# Fitting a nanobody to the strands and loops of a cupin

How does a binder hold on to a surface that is part grease and part hydrogen bonds? The site here, on a cupin type-2 domain-containing protein from Bacillota, mixes aliphatic side chains with amides, hydroxyls and exposed backbone. A nanobody must cover the nonpolar parts while repaying the polar groups for any water it displaces. Every structure and effect we discuss is a prediction, and none rests on a binding measurement.

The target sequence: MQVQLIRPPKPAADGVSAEMIHNCQDMQVVLIQLSPGGALPVSTSSSSVSLQVVSGRCELVAGAEWVEARAGTMWFYPPGEPFGVRATDEPATVLATYAPRP

The starting nanobody: DVQLVESGGGLVQPGGSLRLSCAASESIAGSLFMAWYRQGPGEQRELVAVIFIGGNTNYADSVKGRFTISRDNAKNMVYLLMSNLRPEDTAVYYCNRDFADPWGQGTQVTVSS

Predicted complex (target, then binder):
């Protein structure tokens, strides 16, 4: 068992940042910090993906639409389903989980 | 879809060095993660190194201190400089963008005396 504490992110100076939280064969977890206008571009994976908004406000891909999400929102994408997140006028911190590791 | 083309692999003796290159068909300037994975015979693909959009990096413990990932956004290139190679580094090495599809064909690295 490993314990990870997610700290409030430092403000991104001029863009987006990310860090590895956990990495093993069964899952890969990254924390993404988005400034306004930053994004994880829409993509697919052979892994299942979850995107959880840890703080702030952003939009998540839902089929052909972008849907507003805020802290506490968690979205699950099965293999092959397009996933993505974008910050609009506020910064956001998003936890992305890939299962299994891509 | 972006295409990722890995190159620079080959046969090298233990203790040797190689530099792998990954050419992307689209701009990587907005890519949050550029990564190198590797897969040995009969093994699962494992993450070797990541360089994040902000320039910070993360390495597997088995390669820390020996491998260096870098990215050149202007040229749409990602590199993996491998030093002090060991037989257990033998694998097909894959470049990846944003931990997502698609994957390239990879480049074979073989470390053998």
């Amino acid at each position: 068992m490993q314990v990870q504490l997610i700290r409030p992110p430092k403000p991104a100076a001029d863009g987006v940042s990310a860090e590895m939280i956990h990495n093993c064969q069964d899952m890969q977890v990254v924390l993404i910090q988005l400034s306004p206008g930053g994004a994880l571009p829409v993509s697919t994976s052979s892994s299942s993906v979850s995107l959880q908004v840890v703080s702030g406000r952003c939009e998540l891909v839902a089929g052909a639409e972008w849907v507003e999400a805020r802290a506490g929102t968690m979205w699950f994408y099965p293999p092959g389903e397009p996933f993505g997140v974008r910050a609009t006028d506020e910064p956001a911190t998003v936890l992305a989980t890939y299962a299994p590791r891509p | 879809d972006v295409q990722l083309v890995e190159s620079g692999g080959g046969l090298v003796q233990p203790g040797g060095s190689l530099r792998l290159s990954c050419a992307a068909s689209e701009s990587i300037a907005g890519s949050l993660f550029m990564a190198w994975y590797r897969q040995g015979p009969g093994e699962q693909r494992e993450l070797v190194a990541v360089i994040f959009i902000g320039g910070n990096t993360n390495y597997a413990d088995s390669v820390k201190g020996r491998f260096t990932i870098s990215r050149d956004n202007a040229k749409n290139m990602v590199y993996l400089l491998m030093s002090n190679l060991r037989p257990e580094d033998t694998a097909v090495y894959y470049c990846n963008r944003d931990f997502a599809d698609p994957w390239g064909q990879g480049t074979q690295v073989t470390v053998s005396s």

Numbering runs sequentially along each chain, with no antibody scheme. Substitutions are always in the binder, and each mutant is compared with the template, the best design up to that point.

## F52K and D101S

Binder F52, in CDR2, lies against target A18, E19 and M20, while CDR3's D101 hydrogen-bonds to target T44 and touches S45. We make them lysine and serine. Predicted binding is much weaker. The model cannot place this mutant reliably, so we have no contacts to read and cannot divide the blame.

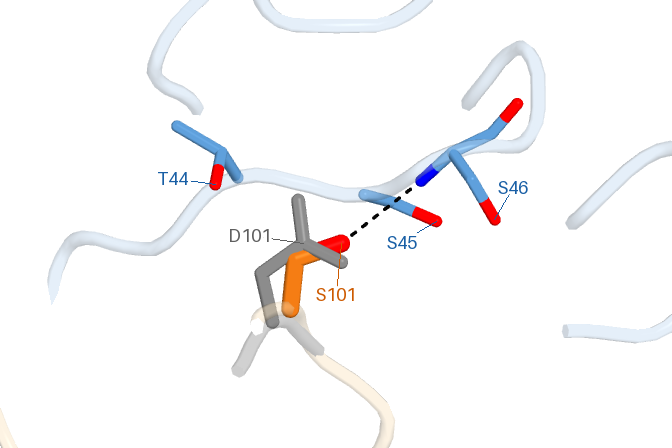
D101S beside target T44, S45 and S46, with the old side chain in gray, the new in orange and target residues in blue, as in all close-ups. The close-ups each come from a single predicted structure, whose polar contacts are dashed; the text follows the consensus of the predictions, so the two can differ.

## F33G

In CDR1, F33 covers target A18, V30 and I32, and glycine removes its side chain altogether. The substitution is predicted to be beneficial. G33 makes no lasting contact and binder L32 loses target V16, but binder F52 now reaches target V30. Perhaps the ring was crowding its neighbor. F33G enters the template.

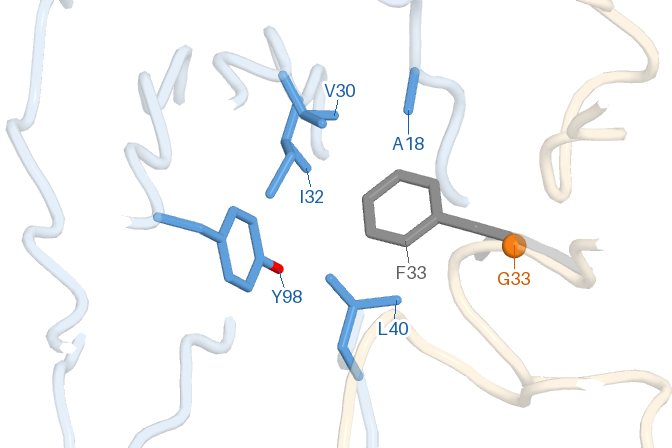
F33G with target A18, V30, I32, L40 and Y98.

## I53V

CDR2's I53 rests against target V16 and S17. Valine, one carbon shorter, is predicted to be neutral. It keeps V16 and gives up S17, suggesting that the latter contact adds little. The template stands.

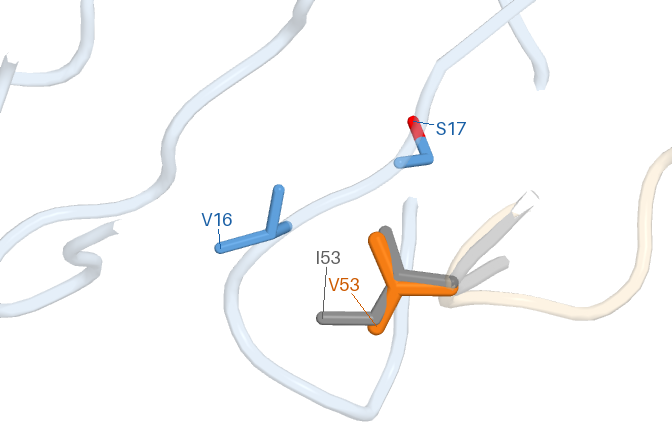
I53V with target V16 and S17.

## I53S

Now the same isoleucine, against target V16 and S17, becomes serine. Computed binding goes up. S53 hydrogen-bonds to the backbone of target V16, so a polar partner for this strand seems worth more than a hydrophobic cover. We carry I53S forward.

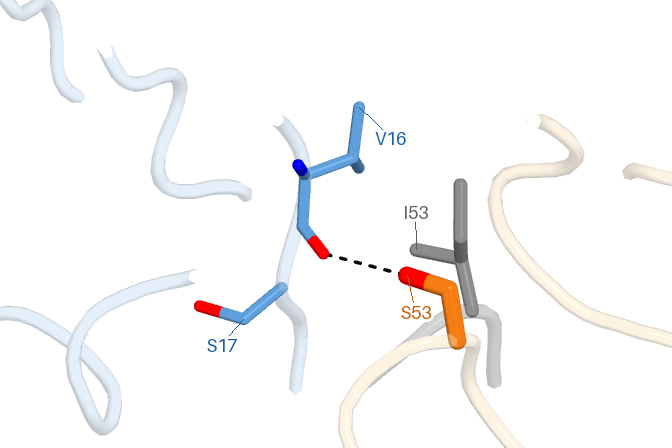
I53S with target V16 and S17.

## G30V and F52L

CDR1's G30 only grazes target A39, whereas F52 spans target A18, E19, M20 and V30. Replacing them with valine and leucine is computed to be unfavorable. The valine merely brushes target D14, A39 and P41, and L52 misses target V30, although binder S53 gains contacts with target V16 and A18. Shorter reach at position 52 may matter, but the substitutions are not separated here.

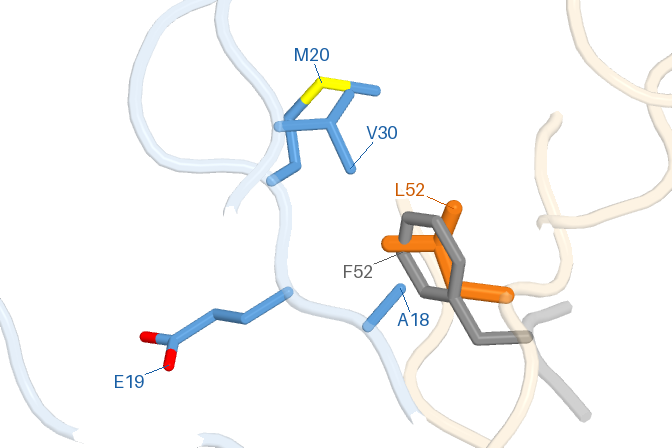
F52L with target A18, E19, M20 and V30.

## F99G

F99, in CDR3, sits among target M20, Q28, V30 and Y98. With glycine there, the nanobody is far less likely to bind, by the model. New backbone hydrogen bonds link G99 to target S45 and binder D98 to target Y98, but they apparently cannot replace the ring's packing.

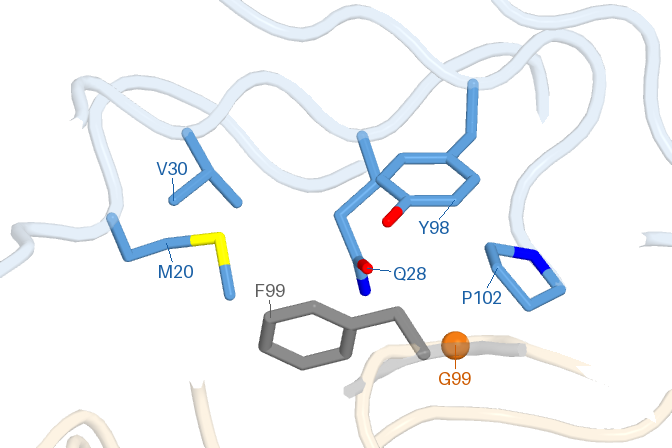
F99G with target M20, Q28, V30, Y98 and P102.

## L32F

CDR1's L32 touches target I32 and L40. Phenylalanine leaves predicted binding essentially unchanged. The ring adds target V16 and A18, and binder D98 picks up target P41, so more contact does not automatically make a better design. We keep leucine.

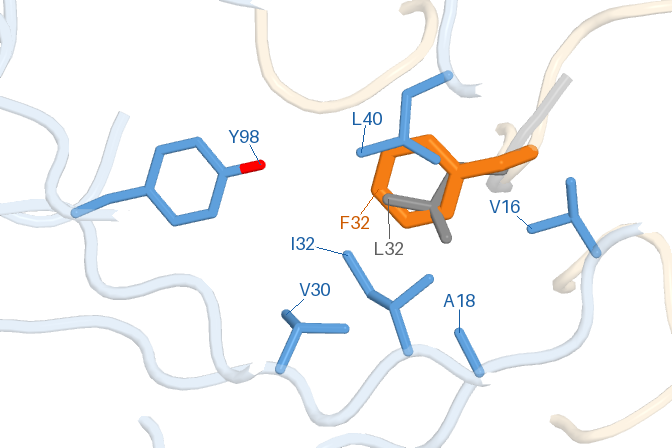
L32F with target V16, A18, V30, I32, L40 and Y98.

## F99Y

Tyrosine adds a hydroxyl to the ring lying among target M20, Q28, V30 and Y98. This is predicted to be strongly deleterious. Y99 keeps those neighbors, while binder F52 loses target V30. The contacts hardly explain so large an effect, though the hydroxyl may be awkward to accommodate.

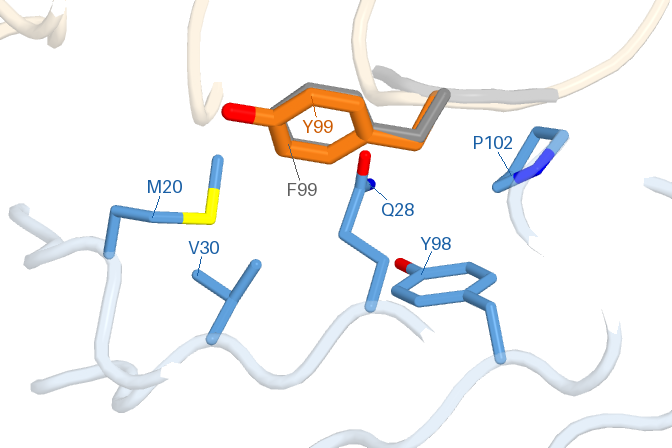
F99Y with target M20, Q28, V30, Y98 and P102.

## F52R

We exchange the ring over target A18, E19, M20 and V30 for arginine. Computed binding drops sharply, and no trustworthy pose emerges. Target E19 might seem to invite a positive charge, but its nonpolar neighbors probably suit one poorly.

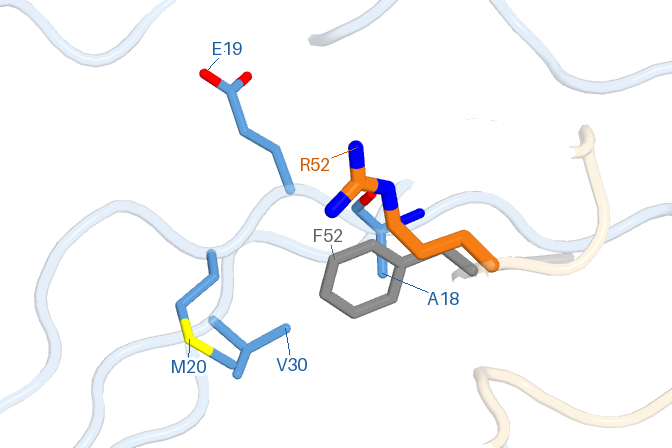
F52R with target A18, E19, M20 and V30.

## N56F and D101F

CDR2's N56 hydrogen-bonds to the backbone of target A18, and D101 bonds to target T44 through both backbone and side chain. Both become phenylalanine. The pair is computed to be highly unfavorable. F56 lies against target K10 and E19, and F101 against target T44, S45 and S46, keeping only the backbone bond. Binder Y37, Q44 and R45 also lose target Q28, Q25 and R101, respectively. Losing the side-chain hydrogen bonds is a plausible cause, though neither substitution is isolated.

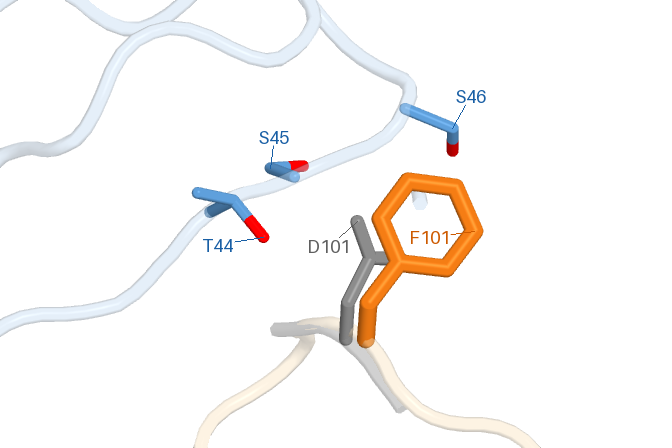
D101F with target T44, S45 and S46.

## F52M

Methionine offers a flexible, nonpolar alternative to the ring on target A18, E19, M20 and V30. Predicted binding is weaker. M52 misses target V30, and the framework contacts rearrange, with binder Y37 trading target Q28 for the backbone of P102. Hydrophobicity alone seems insufficient here.

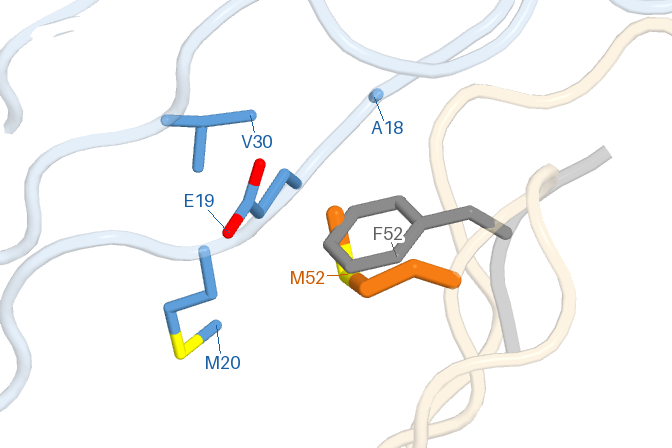
F52M with target A18, E19, M20 and V30.

## N58Y and D98N

N58, in CDR2, touches target M20, while D98, in CDR3, only skims target P41 and Y98. They become tyrosine and asparagine. The mutant is more likely to bind, by the model. Y58 keeps target M20 and adds packing and a hydrogen bond with N23, while the uncharged N98 settles against target L40. Either could be responsible, and both join the template.

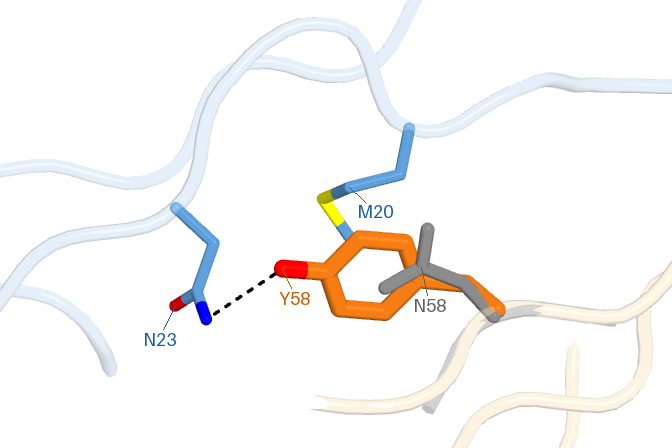
N58Y with target M20 and N23.

## F99N

Here a small amide replaces the ring among target M20, Q28, V30 and Y98. The substitution is predicted to be severely deleterious. The model finds no dependable binding arrangement, presumably because asparagine is too small and polar to fill this space.

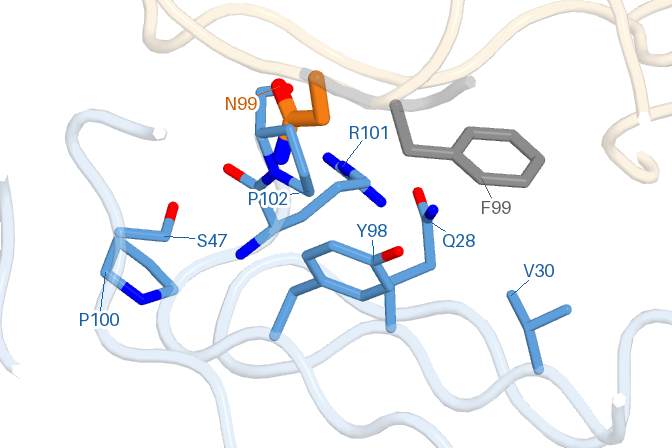
F99N, laid onto the earlier design's pose, with target Q28, V30, S47, Y98, P100, R101 and P102.

## V50Q

CDR2's V50 makes only glancing contact with target M20. With glutamine, computed binding goes far down. Q50 hydrogen-bonds to target N23 and Q28, but binder Y37, Q44 and L47 lose target Q28, Q25 and N23, respectively. The new amide seems to compete for partners that the framework already uses.

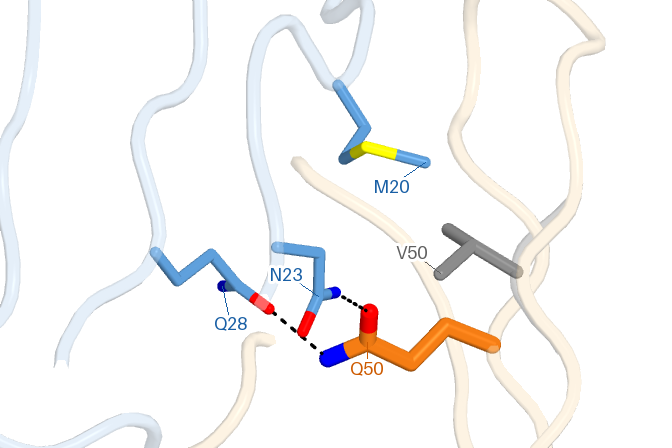
V50Q with target M20, N23 and Q28.

## F52L

This time leucine is the only substitution, replacing the ring on target A18, E19, M20 and V30. Predicted binding is far weaker. L52 holds only A18 and E19. As with methionine, the likely shortfall is that it cannot span the patch as a flat ring does.

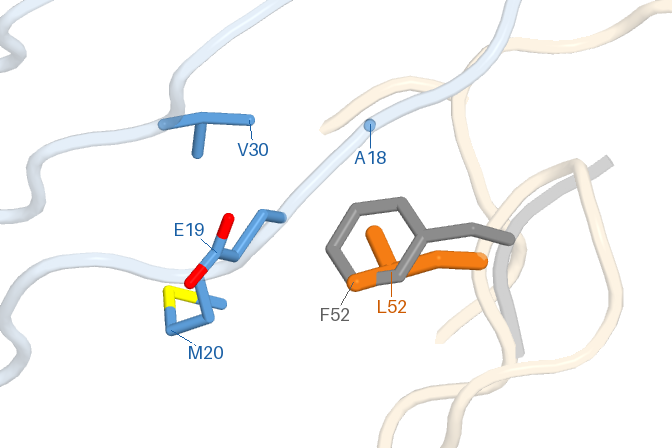
F52L with target A18, E19, M20 and V30.

## L32W

In the current template, L32 meets target A18, I32 and L40. Tryptophan is predicted to be neutral. It adds target V16 and V30, but binder F99 loses V30, so gain and loss may cancel. Leucine stays.

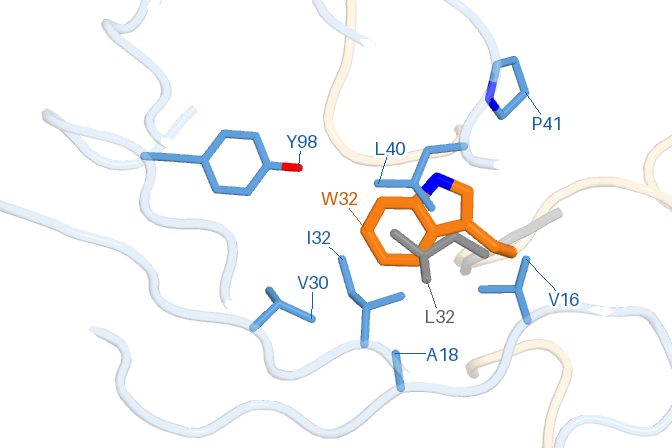
L32W with target V16, A18, V30, I32, L40, P41 and Y98.

## F99Y alongside Y58 and N98

F99 still sits among target M20, Q28, V30 and Y98, and we try tyrosine in this newer template. It is computed to be very unfavorable. Y99 hydrogen-bonds to target Q28 and touches Y98 and P102, leaving M20 and V30. Binder Y37 loses its bond to target Q28, and binder D101 its backbone bond to target T44. In both templates, the hydroxyl appears to disturb neighboring contacts.

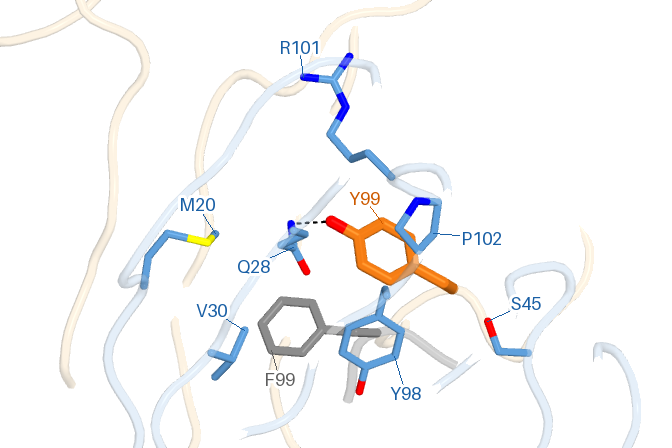
F99Y with target M20, Q28, V30, S45, Y98, R101 and P102.

## S53I and N98F

S53 hydrogen-bonds to the backbone of target V16, and N98 touches target L40. We substitute isoleucine and phenylalanine. Computed binding falls steeply. I53 touches target V16 and L40 without the hydrogen bond, and the pose shifts: F98 takes over target M20, Q28, V30 and Y98, the former partners of binder F99. Binder Y37 loses target Q28 and P102. Both substitutions may contribute, and the template stands.

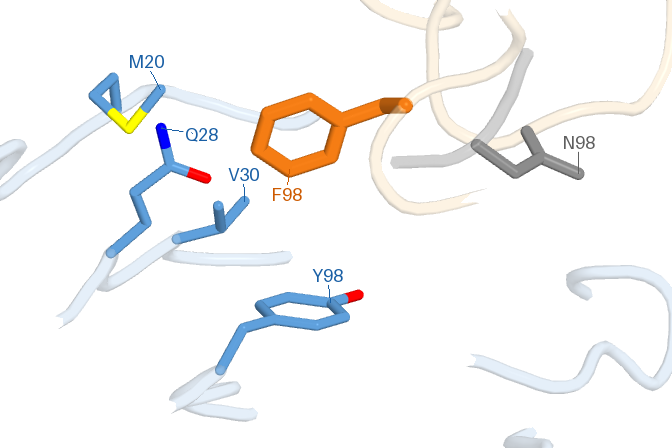
N98F, with the old binder laid onto the new pose, beside target M20, Q28, V30 and Y98.

## What this target wants

The best design carries F33G, I53S, N58Y and D98N. Its predicted binding is much stronger than that of the starting nanobody, and the model is confident of its interface.

Its sequence: DVQLVESGGGLVQPGGSLRLSCAASESIAGSLGMAWYRQGPGEQRELVAVIFSGGNTYYADSVKGRFTISRDNAKNMVYLLMSNLRPEDTAVYYCNRNFADPWGQGTQVTVSS

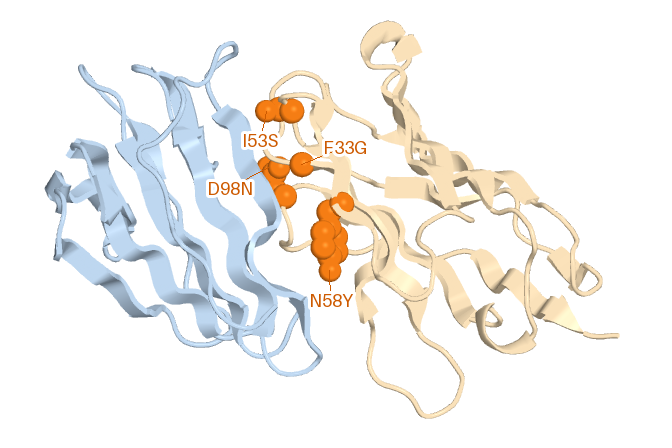
The whole final complex, with the target in pale blue, the binder in pale orange and side chains that differ from the start as orange spheres.

The predictions favor phenylalanine at binder positions 52 and 99, sharing target M20 and V30. No replacement tried at either matches it, not even tyrosine at 99. Nearby, they favor glycine over a ring at 33, while 32 accepts leucine or a larger aromatic about equally.

Around this core, they favor polar partners: binder S53 and N56 for the backbone of target V16 and A18, and binder D101 for the target loop at T44 and S45. Of these, only the serine is tested alone. Binder Y58, against target M20 and N23, and binder N98, against target L40, are favored as a pair.

Finally, the predictions argue against a positive charge at binder position 52, a long amide at 50, and substitutions that pull framework Y37 and Q44 away from target Q28 and Q25. On this surface, a new contact can cost more than it brings when it displaces an existing one.